Nanobody substitutions against a fibronectin type-III domain of human usherin

Usherin target domain: PPEGLSPPVISYVSMNPQKLLISWIPPEQSNGIIQSYRLQRNEMLYPFSFDPVTFNYTDEELLPFSTYSYALQACTSGGCSTSKPTSITTLEAAPS

Starting nanobody, numbered sequentially along its chain: EVQLVESGGGLVQPGGSLTLSCAASGFTFSNSDMAWYRQAPGKKRELVAYIYTDGDTLYMDSVKGRFTISRDNAKNSVYLQMNSLRAEDTAVYYCAKAGRLGGGSRLEDYVYWGQGTLVTVSS

The two are predicted to dock like this:
């Protein structure tokens, strides 16, 4: 499995309280050919994978002023490893 | 070129069991995540179960503990074992090949599925 996998970096998108941009880099030691990346939100994997040349994802339809934690997995034929998580709180929205 | 052929659907009583099978061809099966979706009349197609290339799995909440997805890479096949069936499980079930996302791409643009197999749960 890969080693030295950094937590993803999380950014705001156009000051939108319901979107986040999650970005990542390859592991320091891939220990094989990276076949895919996977993303966890709040310790739950999304039901999809990313190809090995993809390094970001825009998450949408999030709740405003809410804390989300993201972790990355990188996978080779020899297995997957999971990064430490990064947390962020989405922006506030106007009251309704 | 991608072909997915579902089988095993039928009529079953509540509480009964069925096993769905999907034979896949036209791609490198072991490199692809696979899934089962279903669509009841008048409803949107929804994910039922997902299996990664390493065998890790995800399920929708209403089927956890009742359904089991599995894969056999040697046979290019994916299965759905359905136990304790309920009337709300009545739907056409589709085997799906999940593609991989590029950044900013929508999930549904990368999914391929077959013609489906009907499961009817009725007393």
């Amino acid at each position: 499995p890969p080693e030295g996998l950094s937590p993803p970096v999380i950014s705001y998108v156009s000051m939108n309280p319901q979107k986040l941009l999650i970005s990542w880099i390859p592991p320091e030691q891939s220990n094989g050919i990276i076949q895919s990346y996977r993303l966890q939100r709040n310790e739950m994997l999304y039901p999809f994978s990313f190809d090995p040349v993809t390094f970001n994802y825009t998450d949408e339809e999030l709740l405003p002023f809410s804390t989300y934690s993201y972790a990355l997995q990188a996978c080779t034929s020899g297995g997957c490893s999971t990064s430490k998580p990064t947390s962020i709180t989405t922006l506030e929205a106007a009251p309704s | 070129e991608v072909q997915l052929v579902e089988s095993g659907g039928g009529l079953v009583q509540p509480g009964g069991s069925l096993t769905l099978s999907c034979a896949a061809s036209g791609f490198t099966f072991s490199n692809s995540d696979m899934a089962w979706y279903r669509q009841a009349p008048g409803k949107k197609r929804e994910l039922v179960a997902y299996i990664y290339t390493d065998g890790d799995t995800l399920y929708m909440d209403s089927v956890k503990g009742r359904f089991t997805i599995s894969r056999d890479n040697a046979k290019n096949s994916v299965y759905l074992q359905m136990n304790s069936l309920r009337a709300e499980d009545t739907a056409v079930y589709y085997c799906a090949k999940a593609g991989r996302l590029g950044g900013g791409s929508r999930l549904e643009d990368y999914v391929y599925w077959g013609q489906g197999t009907l499961v009817t749960v009725s007393s």

All structures and binding effects described here are computed, not measured.

Problem: Would G to K at position 102 and G to S at position 103 hurt the nanobody's grip?

Solution: No, they are predicted to improve it. Both CDR3 glycines only graze target T54, whereas K102 rests against target D51 and S103 hydrogen-bonds to target N56. Either new side chain may help. This mutant becomes the parent sequence, which changes only when a mutant improves on it.

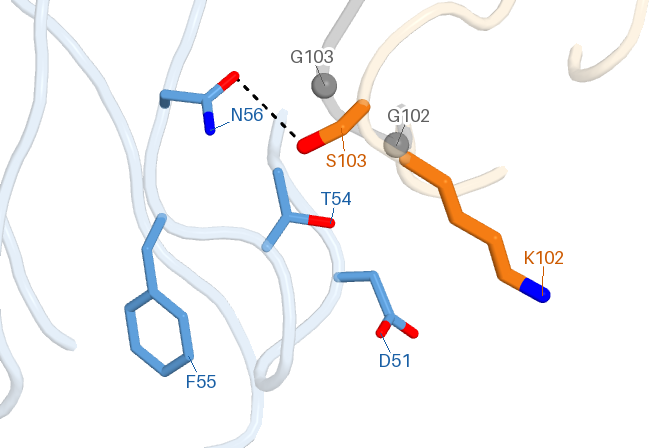
G to K at position 102 and G to S at 103, with old side chains gray, new ones orange, and target D51, T54 and N56 blue. Throughout, dashed lines are the polar contacts of just the one model drawn; the text goes by what most predictions agree on, which may be fewer bonds.

Problem: Do N to P at position 31, Y to R at position 52 and L to F at position 58 compromise recognition?

Solution: Yes, predicted recognition suffers greatly, and no reliable complex emerges. In the parent's CDR2, Y52 lies against target R38 and L45 and hydrogen-bonds to the Y46 backbone, while L58 covers target L45 and P47. Arginine might repel R38, but its effect is not isolated.

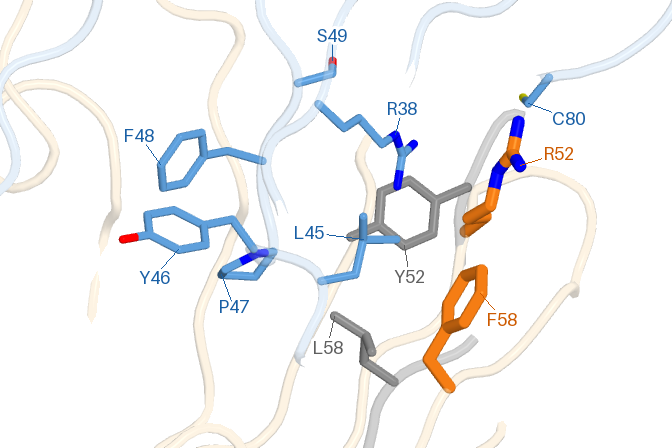
Y to R at position 52 and L to F at 58, near target R38, L45 and P47.

Problem: Can I order L to M at position 58 with G to Y at position 99 without losing binding?

Solution: No, binding is expected to drop. M58 keeps leucine's contact with target P47 but loses L45. G99 skims target S49, and the much larger tyrosine finds no lasting partner.

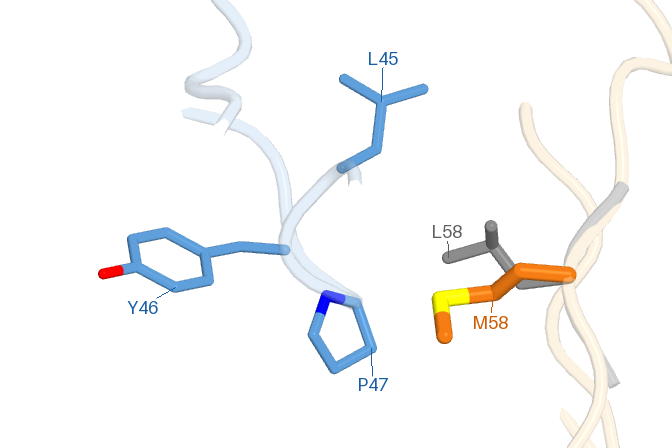
L to M at position 58, near target L45 and P47.

Problem: Do T to H at position 53, D to I at position 54 and L to Y at position 101 favour or disfavour binding?

Solution: They strongly disfavour predicted binding, leaving no dependable structure. Isoleucine cannot replace D54's salt bridge to target R38, and tyrosine may fit poorly where L101 meets target F48 and F50.

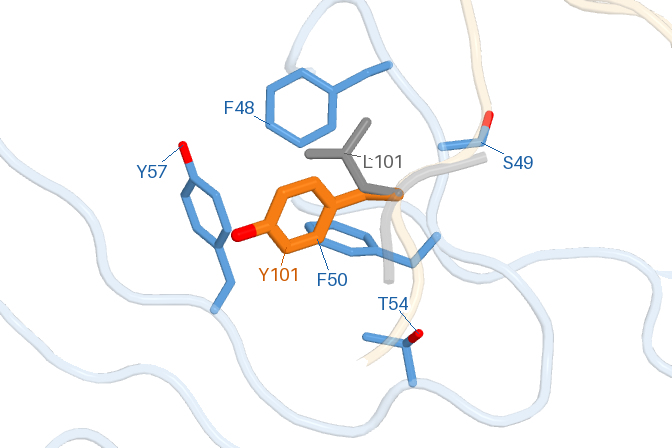
L to Y at position 101, near target F48 and F50.

Problem: Would D to I at position 56 hurt the nanobody's grip?

Solution: No, the modelled grip improves. This CDR2 residue brushes target L45 before, and R38 and L45 after. A nonpolar side chain may suit L45 better, though such faint contacts do not establish a reason. This mutant becomes the parent sequence.

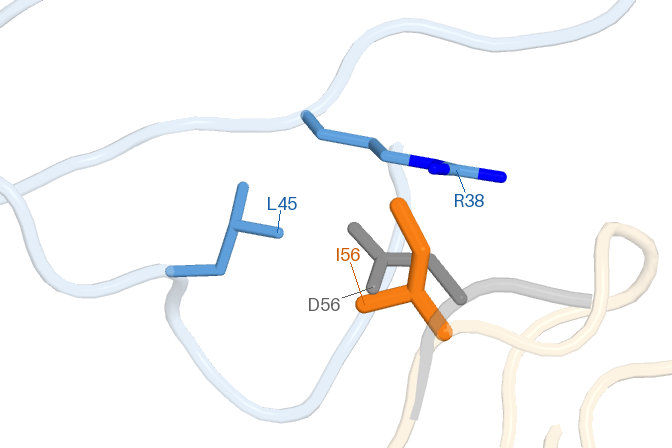
D to I at position 56, near target R38 and L45.

Problem: Do D to Y at position 33, Y to L at position 52 and K to S at position 102 compromise recognition?

Solution: Yes, computed recognition falls sharply, with no credible placement. The substitutions remove the CDR1 carboxylate that hydrogen-bonds to target S49, the ring against target R38 and L45, and the lysine against target D51. Any could matter.

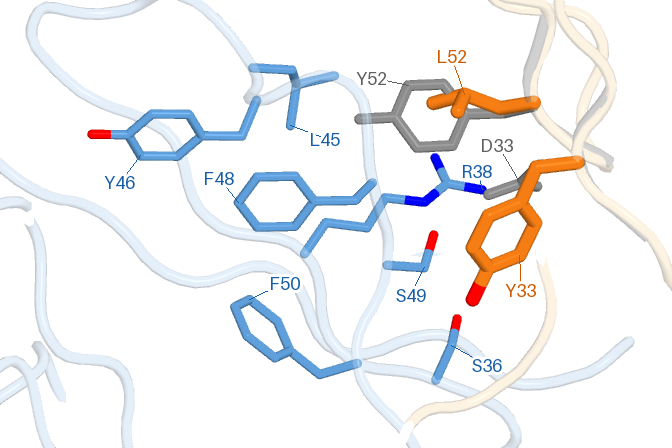
D to Y at position 33 and Y to L at 52, overlaid on the parent's pose near target R38 and S49.

Problem: Can I order T to S at position 53 without losing binding?

Solution: Yes, binding is predicted to hold about steady. Both residues only graze target R38, so threonine's extra methyl group seems unimportant. The parent sequence keeps T53.

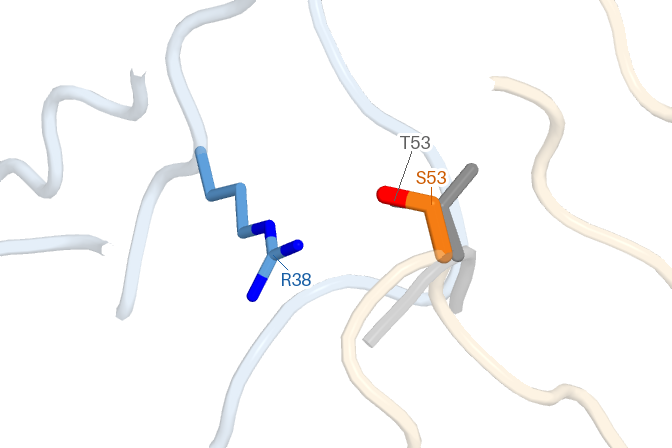
T to S at position 53, near target R38.

Problem: Do L to Y at position 58 and L to N at position 101 favour or disfavour binding?

Solution: They disfavour it in the model. Y58 retains target P47 but loses L45. N101 keeps the backbone hydrogen bonds to target S49, D51 and T54 and still meets F50, but loses F48. Reduced hydrophobic packing at either site is a plausible cause.

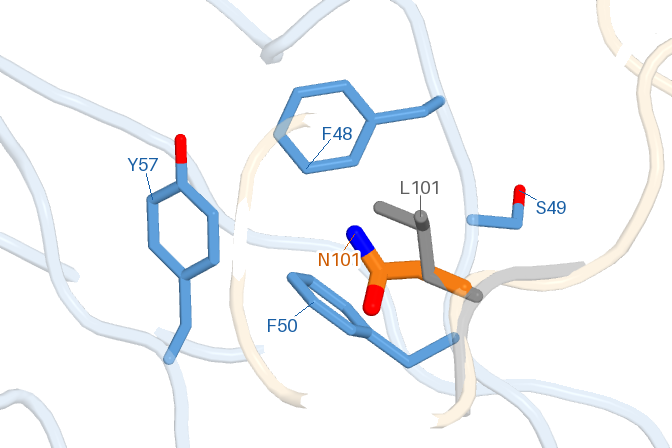
L to N at position 101, near target F48 and F50.

Problem: Would Y to E at position 52, D to W at position 54 and L to E at position 101 hurt the grip?

Solution: Yes, predicted binding is far weaker, and the complex is uncertain. The nanobody gives up its ring and salt bridge at target R38, and a charge replaces the leucine against target F48 and F50, where burying it is probably costly.

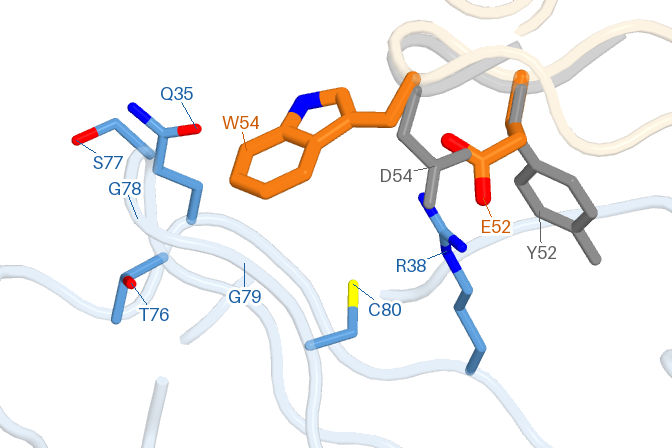
Y to E at position 52 and D to W at 54, overlaid on the parent's pose near target R38 and C80.

Problem: Do Y to Q at positions 50 and 52 and L to E at position 107 compromise recognition?

Solution: Yes, a severe loss is predicted, with no trustworthy arrangement. In the parent, Y50 covers target P47 and F48, Y52 covers target R38 and L45, and L107 meets target F48. Flexible polar replacements probably match this largely nonpolar surface poorly.

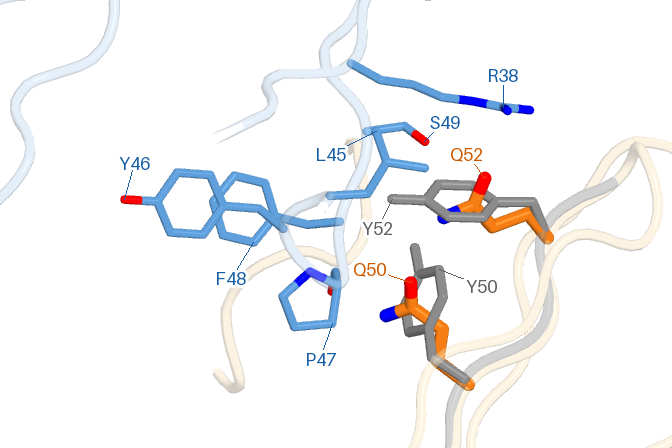
Y to Q at positions 50 and 52, overlaid on the parent's pose near target L45, P47 and F48.

Problem: Can I order D to A at position 33 with R to Q at position 100 without losing binding?

Solution: No, expected binding drops steeply, and no convincing complex forms. Alanine cannot make D33's hydrogen bond to target S49. The parent's R100 stretches across target S36, S49, F50 and D51 and hydrogen-bonds to the Q35 backbone, a reach glutamine may lack.

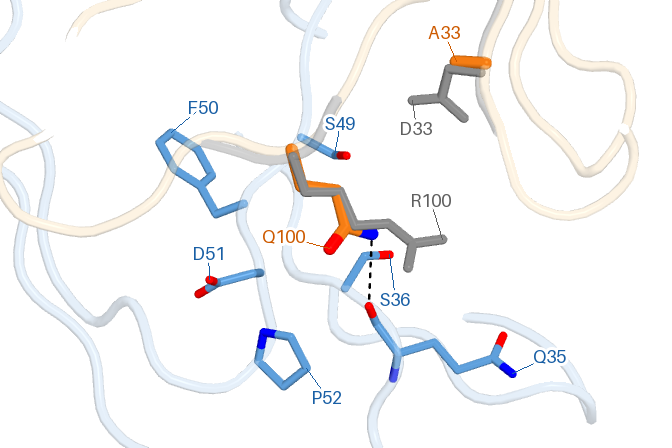
D to A at position 33 and R to Q at 100, near target Q35, S36 and S49.

Problem: Does L to D at position 101 favour or disfavour binding?

Solution: It strongly disfavours computed binding. Leucine's packing against target F48 and F50 and its backbone hydrogen bonds give way to glancing contacts. Nanobody R100 also loses target S36, and K102 loses target D51. This single substitution suggests that a charge beside those aromatic rings unsettles the adjoining stretch of CDR3.

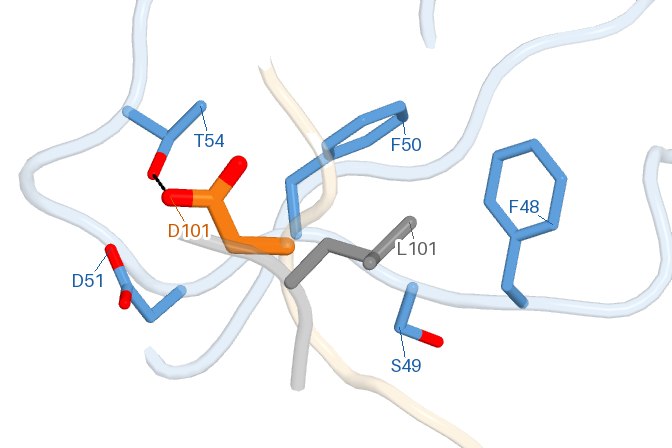
L to D at position 101, near target F48, F50 and D51.

Problem: Would Y to F at position 52, D to L at position 54 and R to L at position 100 hurt the grip?

Solution: Yes, the predicted grip is much weaker, with no reliable fit. The substitutions remove polar groups that bond to the target's Y46 backbone, R38 side chain and Q35 backbone, respectively. Nonpolar bulk apparently cannot stand in for them all.

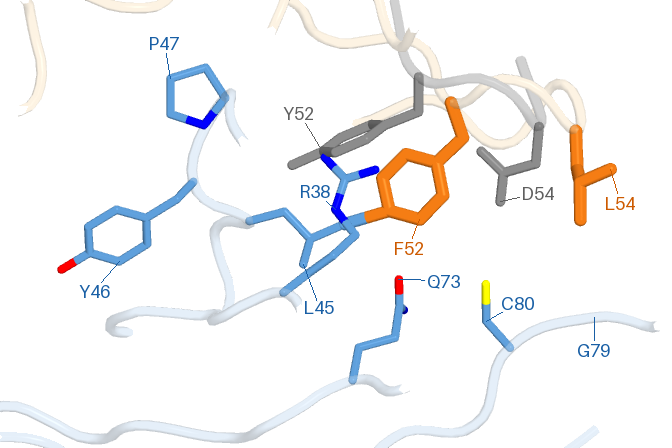
Y to F at position 52 and D to L at 54, near target R38 and Y46.

Problem: Does D to Y at position 54 compromise recognition?

Solution: Yes, modelled recognition is badly compromised, and the nanobody cannot be placed with confidence. Neutral, bulky tyrosine cannot reproduce aspartate's salt bridge to target R38. With nothing else changed, this points to a need for the small acidic side chain.

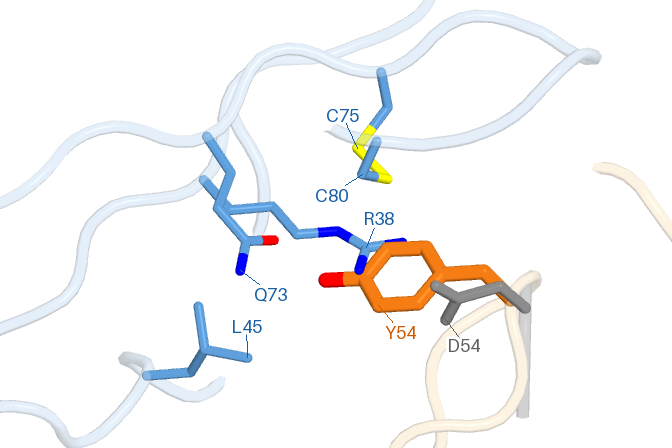
D to Y at position 54, overlaid on the parent's pose near target R38 and C80.

Problem: Can I order L to N at position 101 with K to G at position 102 without losing binding?

Solution: No, a drop is predicted. N101 loses leucine's packing and backbone bonds, G102 only skims target D51, T54 and N56, and nanobody R100 loses target Q35, S36 and D51. Since N101 keeps its backbone bonds in the earlier mutant containing K102, glycine's flexibility may add to the loosening.

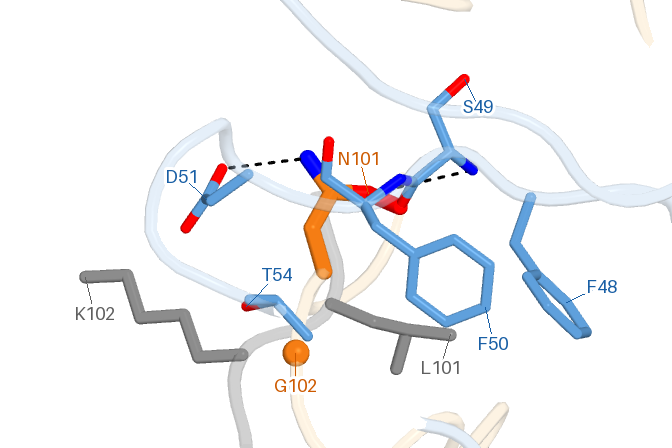
L to N at position 101 and K to G at 102, near target F50, D51 and T54.

Problem: Do A to I at position 98, L to I at position 101 and L to D at position 107 favour or disfavour binding?

Solution: They favour predicted binding. Unlike alanine, I98 reaches target F48, while I101 preserves leucine's contacts and D107 gives up F48. Elsewhere, nanobody R106 settles against target F48, and the backbones of K102 and G104 gain hydrogen bonds to target T54 and T58, respectively. CDR3 seems to sit more snugly, though no single substitution can take the credit. This mutant becomes the parent sequence.

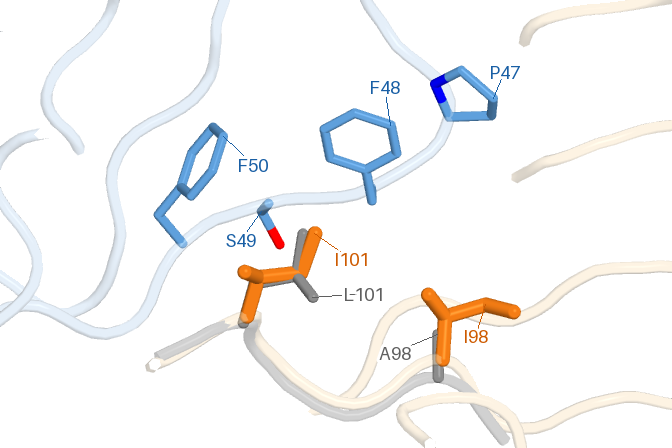
A to I at position 98 and L to I at 101, near target F48 and F50.

Problem: Would Y to F at position 52, I to L at position 101 and K to G at position 102 hurt the grip?

Solution: Yes, computed binding weakens greatly. F52 still meets target R38 and L45 but lacks the hydroxyl that bonds to the Y46 backbone. CDR3 loses its hydrogen bonds to target T54, Y57 and T58, along with K102's packing against target D51 and R106's against target F48. Leucine serves at 101 in earlier parents, so the other substitutions are likelier causes.

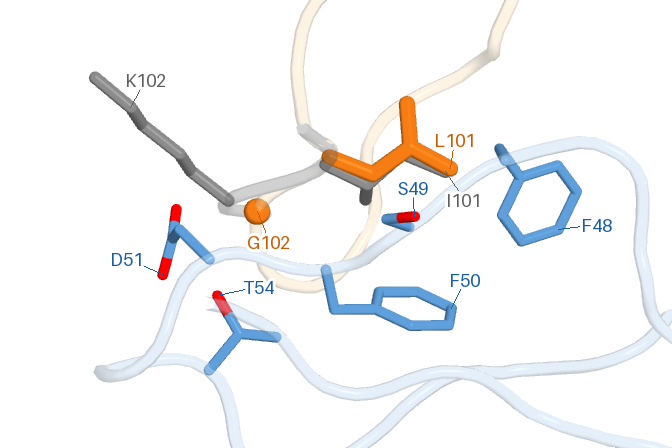
I to L at position 101 and K to G at 102, near target F48, D51 and T54.

Problem: Do Y to A at position 50 and L to I at position 58 compromise recognition?

Solution: Yes, predicted recognition is far poorer. A50 keeps target P47 but loses tyrosine's packing against F48 and its hydrogen bond to that residue's backbone. Nanobody R106 loses its bond to target Y57, although I98 gains target P47. Because I58 preserves leucine's contacts, the missing tyrosine is the likelier cause.

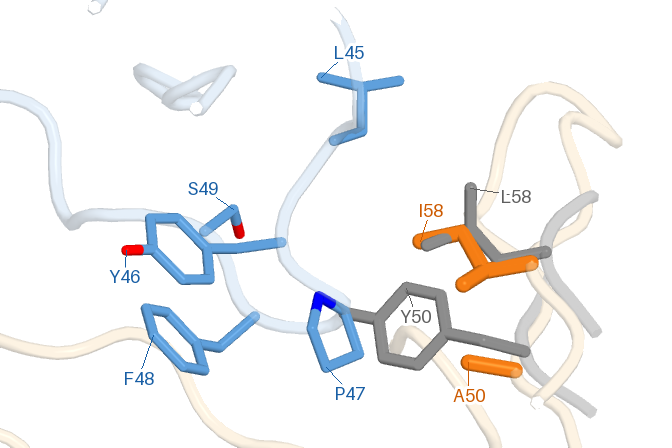
Y to A at position 50 and L to I at 58, near target L45, P47 and F48.

Problem: Can I order Y to D at position 50 with R to K at position 106 without losing binding?

Solution: No, binding is expected to fall sharply, with no well-defined complex. Aspartate puts a charge where Y50 covers target P47 and F48. Lysine keeps R106's charge but may not reproduce its packing against target F48 and Y57 or its hydrogen bond to Y57.

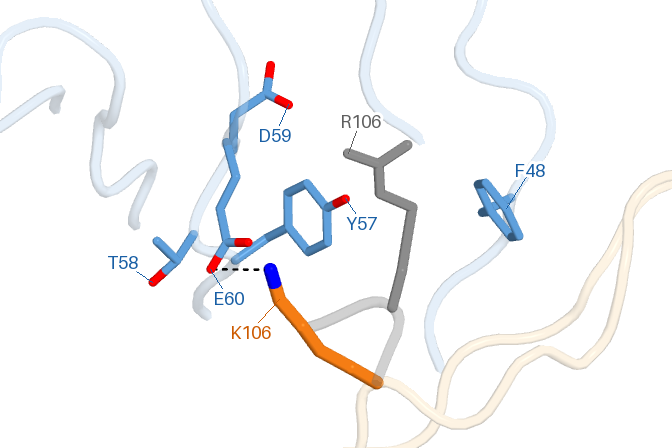
R to K at position 106, near target F48 and Y57.

The best design overall carries I56, I98, I101, K102, S103 and D107. It is predicted to bind far better than the starting nanobody, with moderate confidence in the modelled interface.

Its sequence is: EVQLVESGGGLVQPGGSLTLSCAASGFTFSNSDMAWYRQAPGKKRELVAYIYTDGITLYMDSVKGRFTISRDNAKNSVYLQMNSLRAEDTAVYYCAKIGRIKSGSRDEDYVYWGQGTLVTVSS

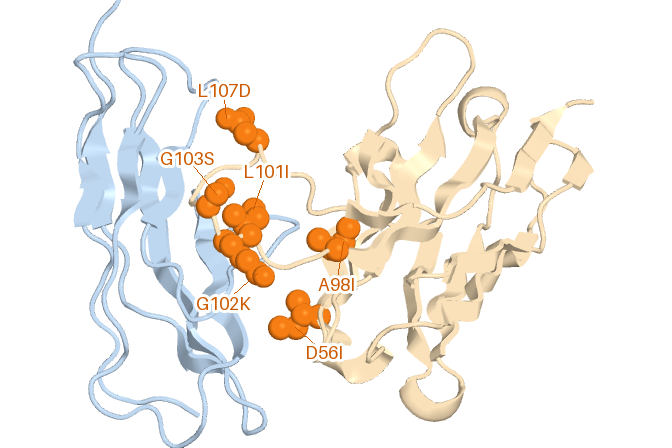
The final complex, with the target pale blue, the nanobody pale orange and side chains that differ from the start as orange spheres.

The predictions favour a binder that covers the target's loop from L45 to F50 with nonpolar and aromatic side chains. Nanobody L47, Y50 and L58 meet target P47, while Y50, I98, I101 and R106 surround target F48. Position 101 suits leucine or isoleucine, with its backbone bonded to target S49, D51 and T54.

Around that patch, they favour specific polar partners: D54 for target R38, Y52 for the target's Y46 backbone, D33 for target S49, R100 for the target's Q35 backbone, K102 against target D51 and R106 for target Y57. Isoleucine is preferred to aspartate at peripheral position 56, and position 53 accepts threonine or serine.

The clearest things to avoid, judging from single substitutions, are an acid at 101 and a bulky neutral ring in place of D54. Combined substitutions also argue against replacing Y50, Y52 or R100, or putting asparagine at 101 or glycine at 102.